The target is an alpha crystallin/Hsp20 domain from the Brassicaceae, a fold typical of small heat shock proteins. The site combines the helical residues His70 and Arg71, the strand residues Lys12, Lys73 and Leu84, and loops that include Pro68, Pro86, Pro87 and Phe88.

Target sequence: MAYESKQLPDGKLYVRVDMPGVPSDNFTVSVTNGRVKVTGEAPAVGHDSSGRFYSGDVAMLSTPVDIPSHRIKTITKNGVTGLLIPPF

The binder is a nanobody, which starts as: QVKLEESGGGLVQAGGSLRLSCAASGSISIIEYIGWFRQAPGKEREFVADIQSGSGRLYYADSVKGRFTIYRDNYKNTVYLQMNSLKPEDTAVYYCNALNRYTSDEYWGQGTQVTVSS

Predicted complex (target, then binder):
Amino acid sequence: MAYESKQLPDGKLYVRVDMPGVPSDNFTVSVTNGRVKVTGEAPAVGHDSSGRFYSGDVAMLSTPVDIPSHRIKTITKNGVTGLLIPPF
Amino acid sequence: QVKLEESGGGLVQAGGSLRLSCAASGSISIIEYIGWFRQAPGKEREFVADIQSGSGRLYYADSVKGRFTIYRDNYKNTVYLQMNSLKPEDTAVYYCNALNRYTSDEYWGQGTQVTVSS
């Protein structure tokens, strides 16, 4: 799973995750003890034998904080999911 | 800008109740979420409860579900946290927090101490 992160000028953390085929409502984001984890499932299409499952730690915050998932802004476009994580 | 002021903390015995208040002022219309976090001594700040301003949807940490109730009074621009069946592990500084819907900036109050004795 390809990913990158950067701190924006306003202090927010932007994380970009490539999850081809994952619908915008079929992935989860969690921040526990500063660890940013993303999971997603792309359903099987056409002649696929099975769907695809993506999971991984994509960033570590400098402060070991828990952030409720409903507060993380997400935008999915063309198989790329952007996360916007507020500063703590 | 949004300013948040907490009140209602104090000392209470286990099994007791407290109600915290968070008075919000300033640019209230920009708030997407407003709610409560807490920090116990030697621990990281953790989520407690949240209200989504537009929908009114409520969110709770698992550790407080069924014991704490968050609600608001739109006339007073005030969010309340009713804390029932309090336990010593609820002892913490409770912070009000609001999230700006456009910038995702956060606004924090200065905190109010809640101490639950056995």

All structures and binding effects described here are computed, and none has been measured. Residues are numbered sequentially along each chain, not by an antibody scheme. Mutations are always in the nanobody, and the residues they touch are the target's.

The first step is Glu32Asp/Asp105Tyr. Glu32 in CDR1 has no steady contact, while Asp105 in CDR3 forms a salt bridge with Lys12 and lies near the like-charged Asp10. The pair is predicted to be harmful, and the model cannot place the variant with confidence. Losing the bridge may matter, but the two effects cannot be separated.

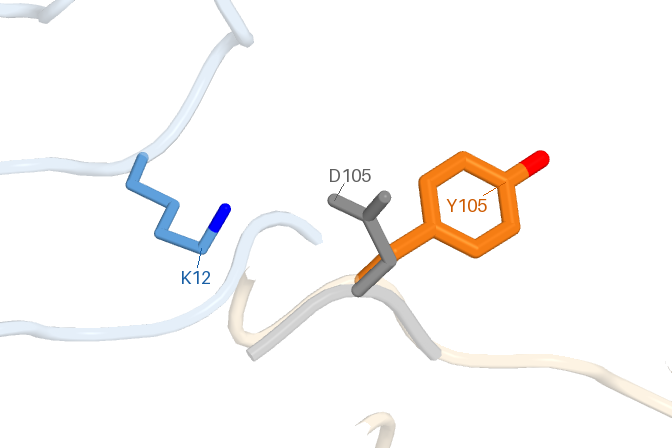
Asp105Tyr near Lys12, overlaid on the earlier pose, with the old side chain gray, the new one orange and the target blue. The close-ups each come from a single predicted structure, whose polar contacts are dashed; a bond that most other predictions lack is treated as absent in the text.

Asn97Tyr/Glu106Ser alters CDR3, where Asn97 hydrogen-bonds to Arg71, and Glu106 pairs with that arginine while resting against Pro86 and Phe88. The variant comes out behind in the prediction, with no reliable pose. Tyrosine may be too bulky beside the arginine, or serine too small to cover the rings.

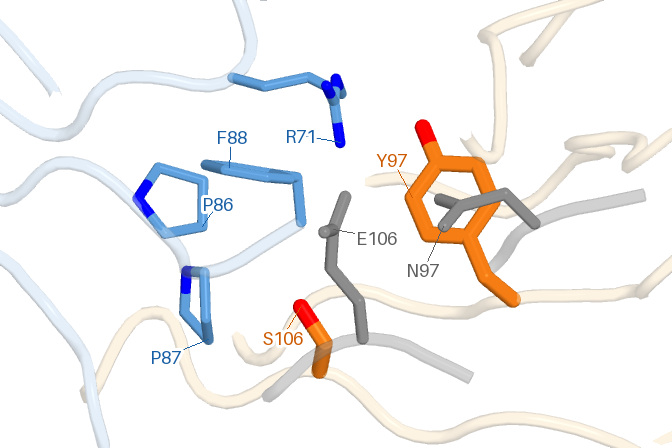
Asn97Tyr/Glu106Ser with the target's Arg71, Pro86 and Phe88.

Next is Ile34Tyr/Asp50Thr. Ile34 only grazes Arg71, whereas Asp50 in CDR2 hydrogen-bonds to His70, lies against it and forms a salt bridge with Arg71. Predicted affinity decreases, and the placement becomes uncertain. Threonine cannot supply the charge for that bridge.

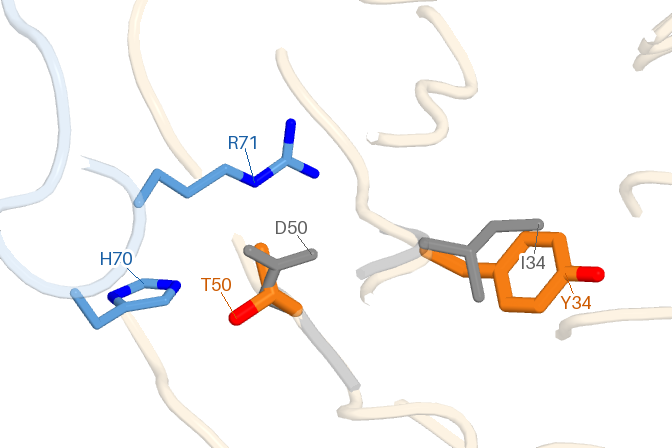
Ile34Tyr/Asp50Thr overlaid on the earlier pose, near the target's His70 and Arg71.

Glu32Ile/Tyr33Arg/Tyr59Arg/Asn97Leu changes Glu32, the Arg71 partner Asn97, and two tyrosines that lean on His70. Tyr33 also touches Arg71 and hydrogen-bonds to the His70 backbone. This variant is less likely to bind, by the model, which finds no convincing pose. Adding positive charge near Arg71 is one possible cause.

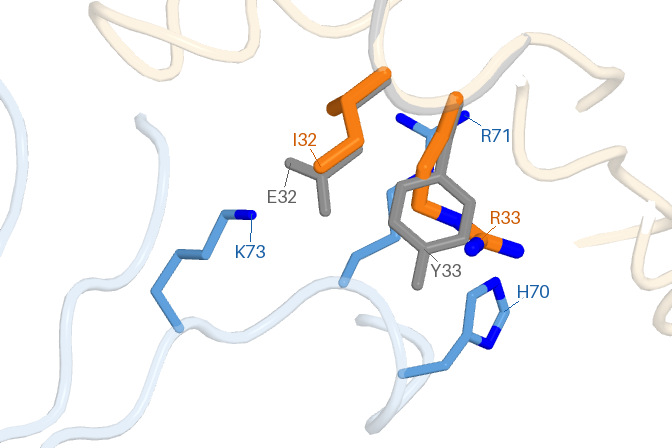
Glu32Ile and Tyr33Arg overlaid on the earlier pose, near the target's His70, Arg71 and Lys73.

Asp50Thr now comes alone, replacing the acid that engages both His70 and Arg71. It is a poorer predicted binder, again without a dependable pose. This mutation is thus enough to do harm, probably because the starting arrangement relies on the aspartate.

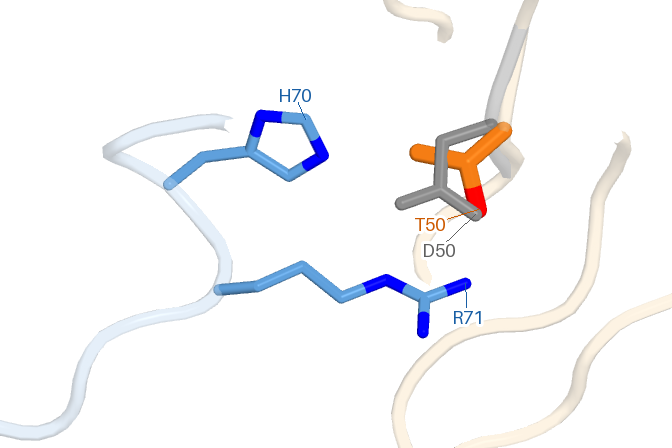
Asp50Thr overlaid on the earlier pose, beside the target's His70 and Arg71.

Tyr33Arg, also alone, removes the ring lying against His70 and Arg71. It is predicted to be harmful, and the model settles on no clear complex. Repulsion between the new arginine and the target's Arg71 is a plausible reason.

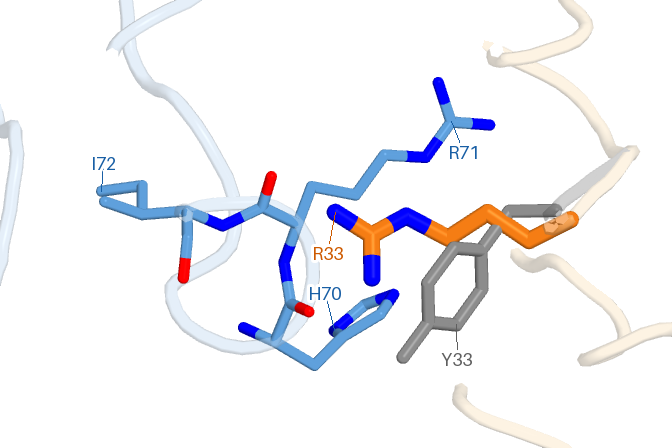
Tyr33Arg overlaid on the earlier pose, beside the target's His70 and Arg71.

Asp50Leu/Asn97Gly/Leu99Thr/Thr103Ser replaces three partners of Arg71, along with Thr103, whose backbone hydrogen-bonds to Lys12. The set is predicted to be harmless but no real gain, and it is not kept. The nanobody docks differently: Leu50 and Thr99 meet Phe88, Gly97 brushes it, and Arg71 touches Thr99 and bonds to the Ser103 backbone. New nonpolar contacts may offset the lost polar ones, which says little about the original pose.

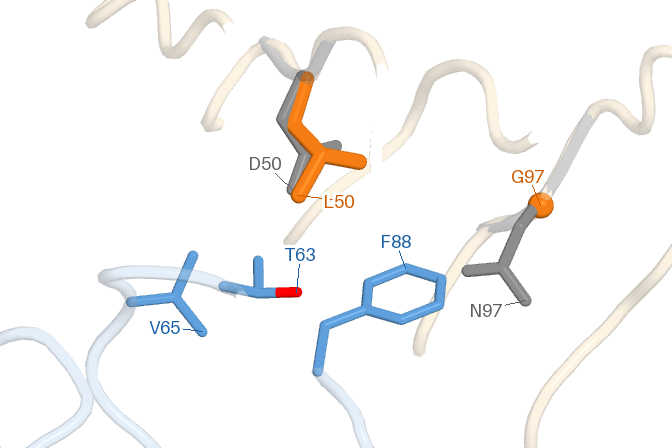
Asp50Leu and Asn97Gly near the target's Thr63, Val65 and Phe88, with the old binder overlaid on the new pose.

Glu32Asn takes the charge from a CDR1 residue with no lasting contact. Predicted affinity decreases, and no trustworthy pose emerges. The contacts do not explain this, and the starting pose may simply be easy to upset.

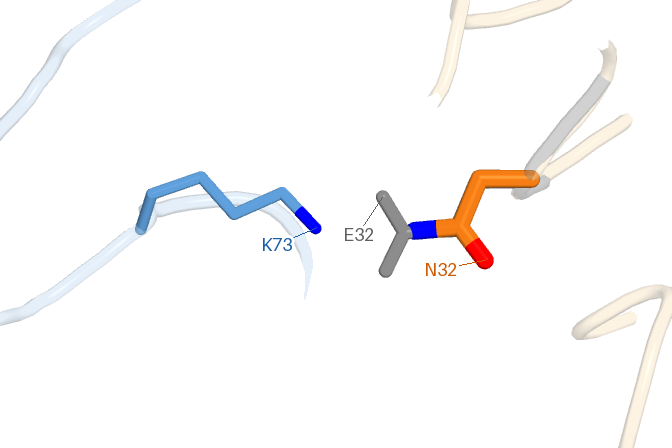
Glu32Asn overlaid on the earlier pose, near the target's Lys73.

Glu106Leu replaces the CDR3 acid that bridges to Arg71 and lies on Pro86 and Phe88. The variant comes out far ahead in the prediction and becomes the best design so far. Leucine gives up the salt bridge but keeps both ring contacts. A charged group is costly to shield from water, so this nonpolar patch probably prefers a hydrocarbon side chain.

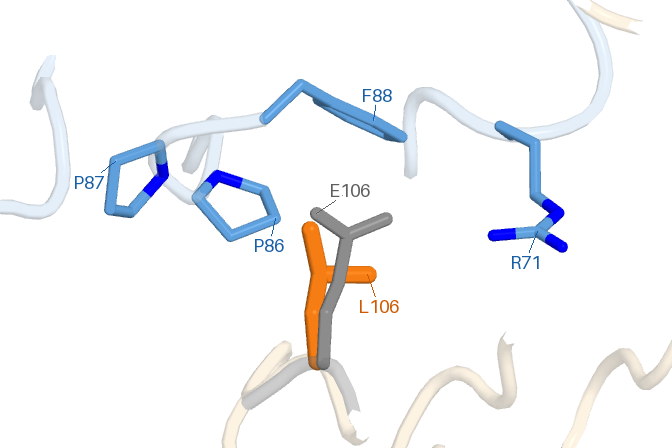
Glu106Leu with the target's Arg71, Pro86, Pro87 and Phe88.

On that background comes Tyr33Phe/Leu99His/Thr103Ala/Ser104Val. Tyr33 bonds to the His70 backbone, Leu99 rests on Arg71, Thr103 bonds to Lys12, and Ser104 touches Lys12 and Leu84. The result is a far poorer predicted binder. Val104 additionally reaches Lys73 and Pro86, and His99 stays on Arg71, but the hydrogen bonds at 33 and 103 vanish, and the nanobody's Phe37 leaves Arg71. Extra contact evidently need not help, though no one mutation can be blamed.

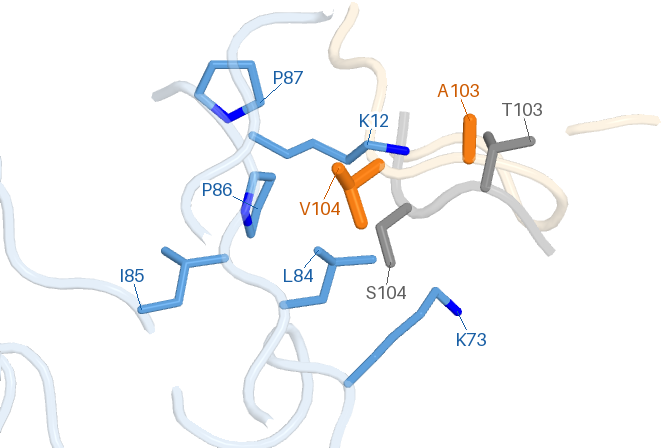
Thr103Ala and Ser104Val with the target's Lys12, Lys73, Leu84 and Pro86.

Leu99Glu/Thr103Gln revisits the leucine on Arg71 and the threonine bonded to Lys12. The pair is predicted to be helpful and is carried forward. Glu99 adds a salt bridge to Arg71, Gln103 keeps the backbone bond, and Leu106 now reaches Pro87, although Phe37 loses touch with Arg71. The new charge pair is the likeliest reason, but neither mutation is tested alone.

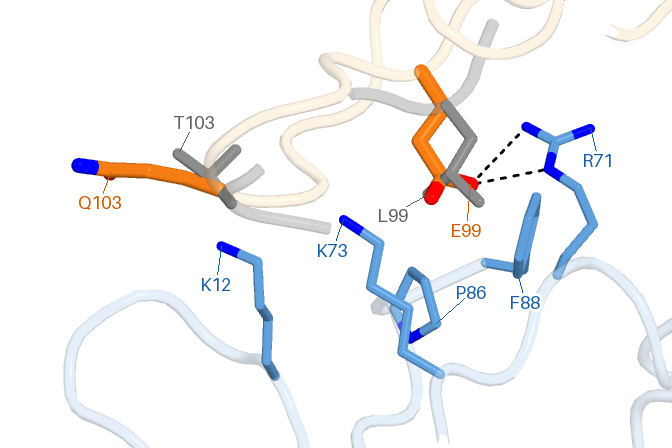
Leu99Glu/Thr103Gln with the target's Lys12, Arg71 and Lys73.

Tyr33Leu swaps out the ring that touches His70 and Arg71 and bonds to the His70 backbone. Predicted affinity is about unchanged, so the best design so far stands. Leu33 touches only Arg71, and Glu99 keeps its bridge while no longer lying against the arginine. The tyrosine's hydrogen bond appears dispensable here.

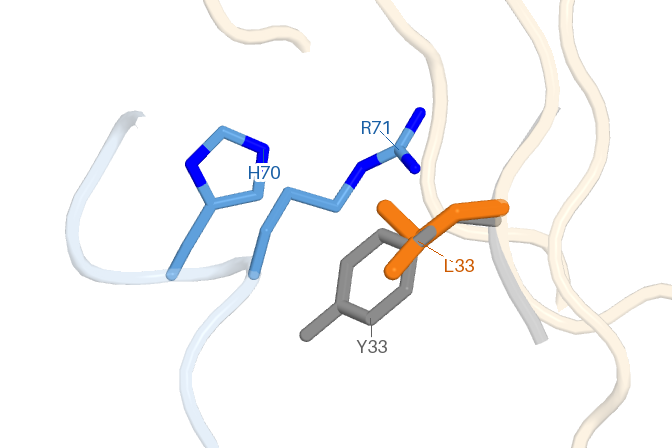
Tyr33Leu beside the target's His70 and Arg71.

Ser29Asp/Ile30Ser/Tyr33Leu/Tyr102Glu combines the same replacement of Tyr33 with mutations at three positions lacking steady contacts. This variant is more likely to bind, by the model, and all four are kept. The contacts change just as with Tyr33Leu alone, so they do not account for the gain. The added acids might complement the site's positive charge from a distance.

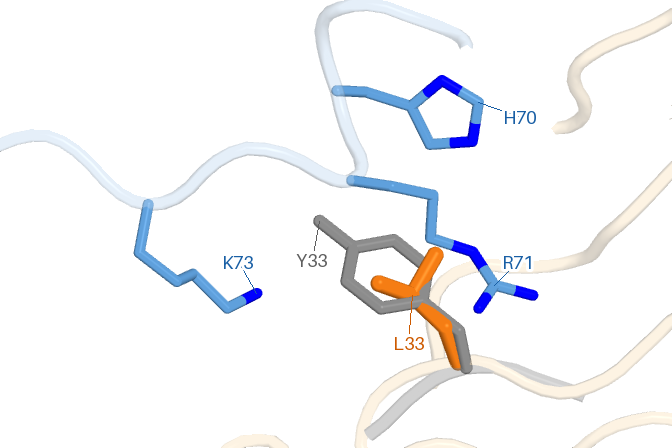
Tyr33Leu with the target's His70, Arg71 and Lys73.

Ser104Trp enlarges a residue that now only skims Lys12, Lys73, Leu84 and Pro86. It comes out behind in the prediction. Tryptophan presses against the first three, but its bulk may strain the loop or shield the lysines from water.

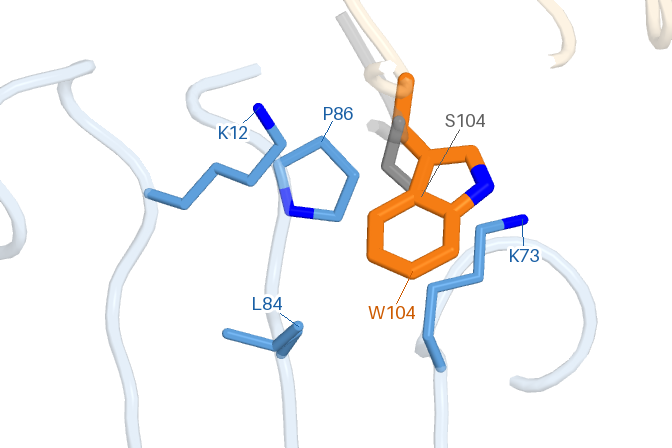
Ser104Trp with the target's Lys12, Lys73, Leu84 and Pro86.

Leu33Asn/Ser104Pro changes the leucine on Arg71 and the same lightly touching serine. Predicted affinity decreases sharply. Asn33 still meets Arg71 and the nanobody's Glu32 gains a salt bridge to Lys73, but Pro104 has no steady contact and Gln103 loses its bond to Lys12. Proline may distort CDR3, though the polar asparagine could also contribute.

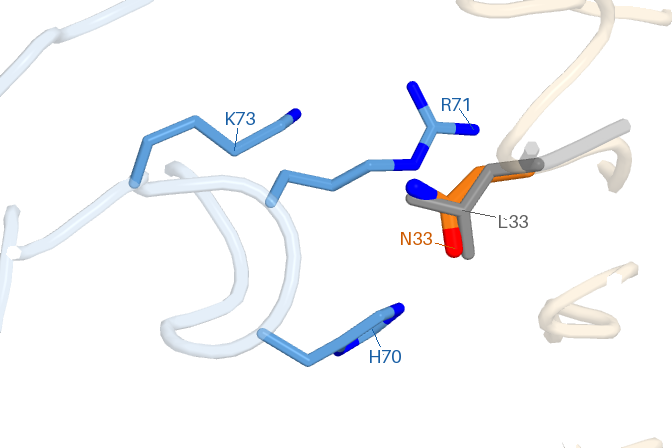
Leu33Asn with the target's His70, Arg71 and Lys73.

Asp50Glu lengthens the acid that holds His70 and Arg71 by one carbon. It is predicted to be very harmful. Glu50 keeps those interactions and Gln103 gains a bond to the Arg71 backbone, but Asp105 loses its bridge to Lys12 and Leu106 leaves Pro86. The longer side chain probably shifts the nanobody enough to unseat CDR3.

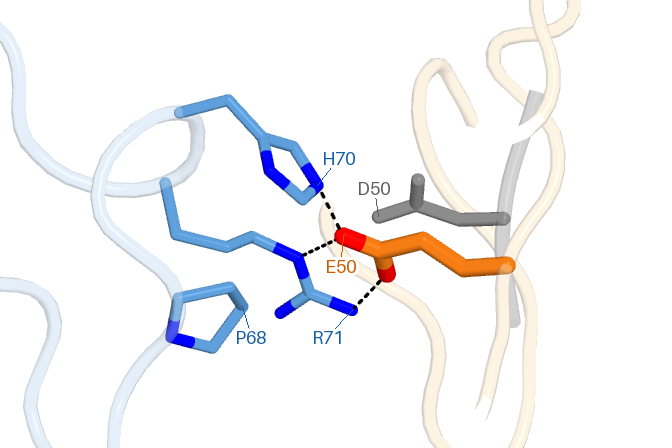
Asp50Glu with the target's Pro68, His70 and Arg71.

The best design overall carries Ser29Asp/Ile30Ser/Tyr33Leu/Leu99Glu/Tyr102Glu/Thr103Gln/Glu106Leu. It is a far better predicted binder than the start, and its interface is modelled with confidence.

Final sequence: QVKLEESGGGLVQAGGSLRLSCAASGSIDSIELIGWFRQAPGKEREFVADIQSGSGRLYYADSVKGRFTIYRDNYKNTVYLQMNSLKPEDTAVYYCNAENREQSDLYWGQGTQVTVSS

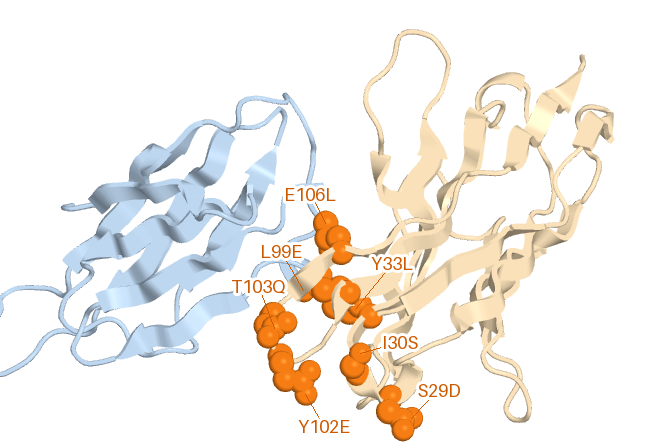
The whole final complex, with the target pale blue, the nanobody pale orange and its mutated side chains as orange spheres.

For this target, the predictions favor polar partners around Arg71: aspartate specifically at nanobody position 50, which also holds His70, supported by Asn97 and Glu99. The target's Pro86, Pro87 and Phe88 favor a nonpolar leucine at 106, with the nanobody's Phe37 and Trp108 also on Phe88. The nanobody's Phe47 and Tyr59 cover His70, while Asp105 and the backbone at 103 hold the target's Lys12. Position 33 accepts tyrosine or leucine, and 104 does best as a small serine. The predictions argue against arginine at 33, threonine or glutamate at 50, tryptophan at 104, and mutations that pull CDR3 away from Lys12, even when they add contacts elsewhere.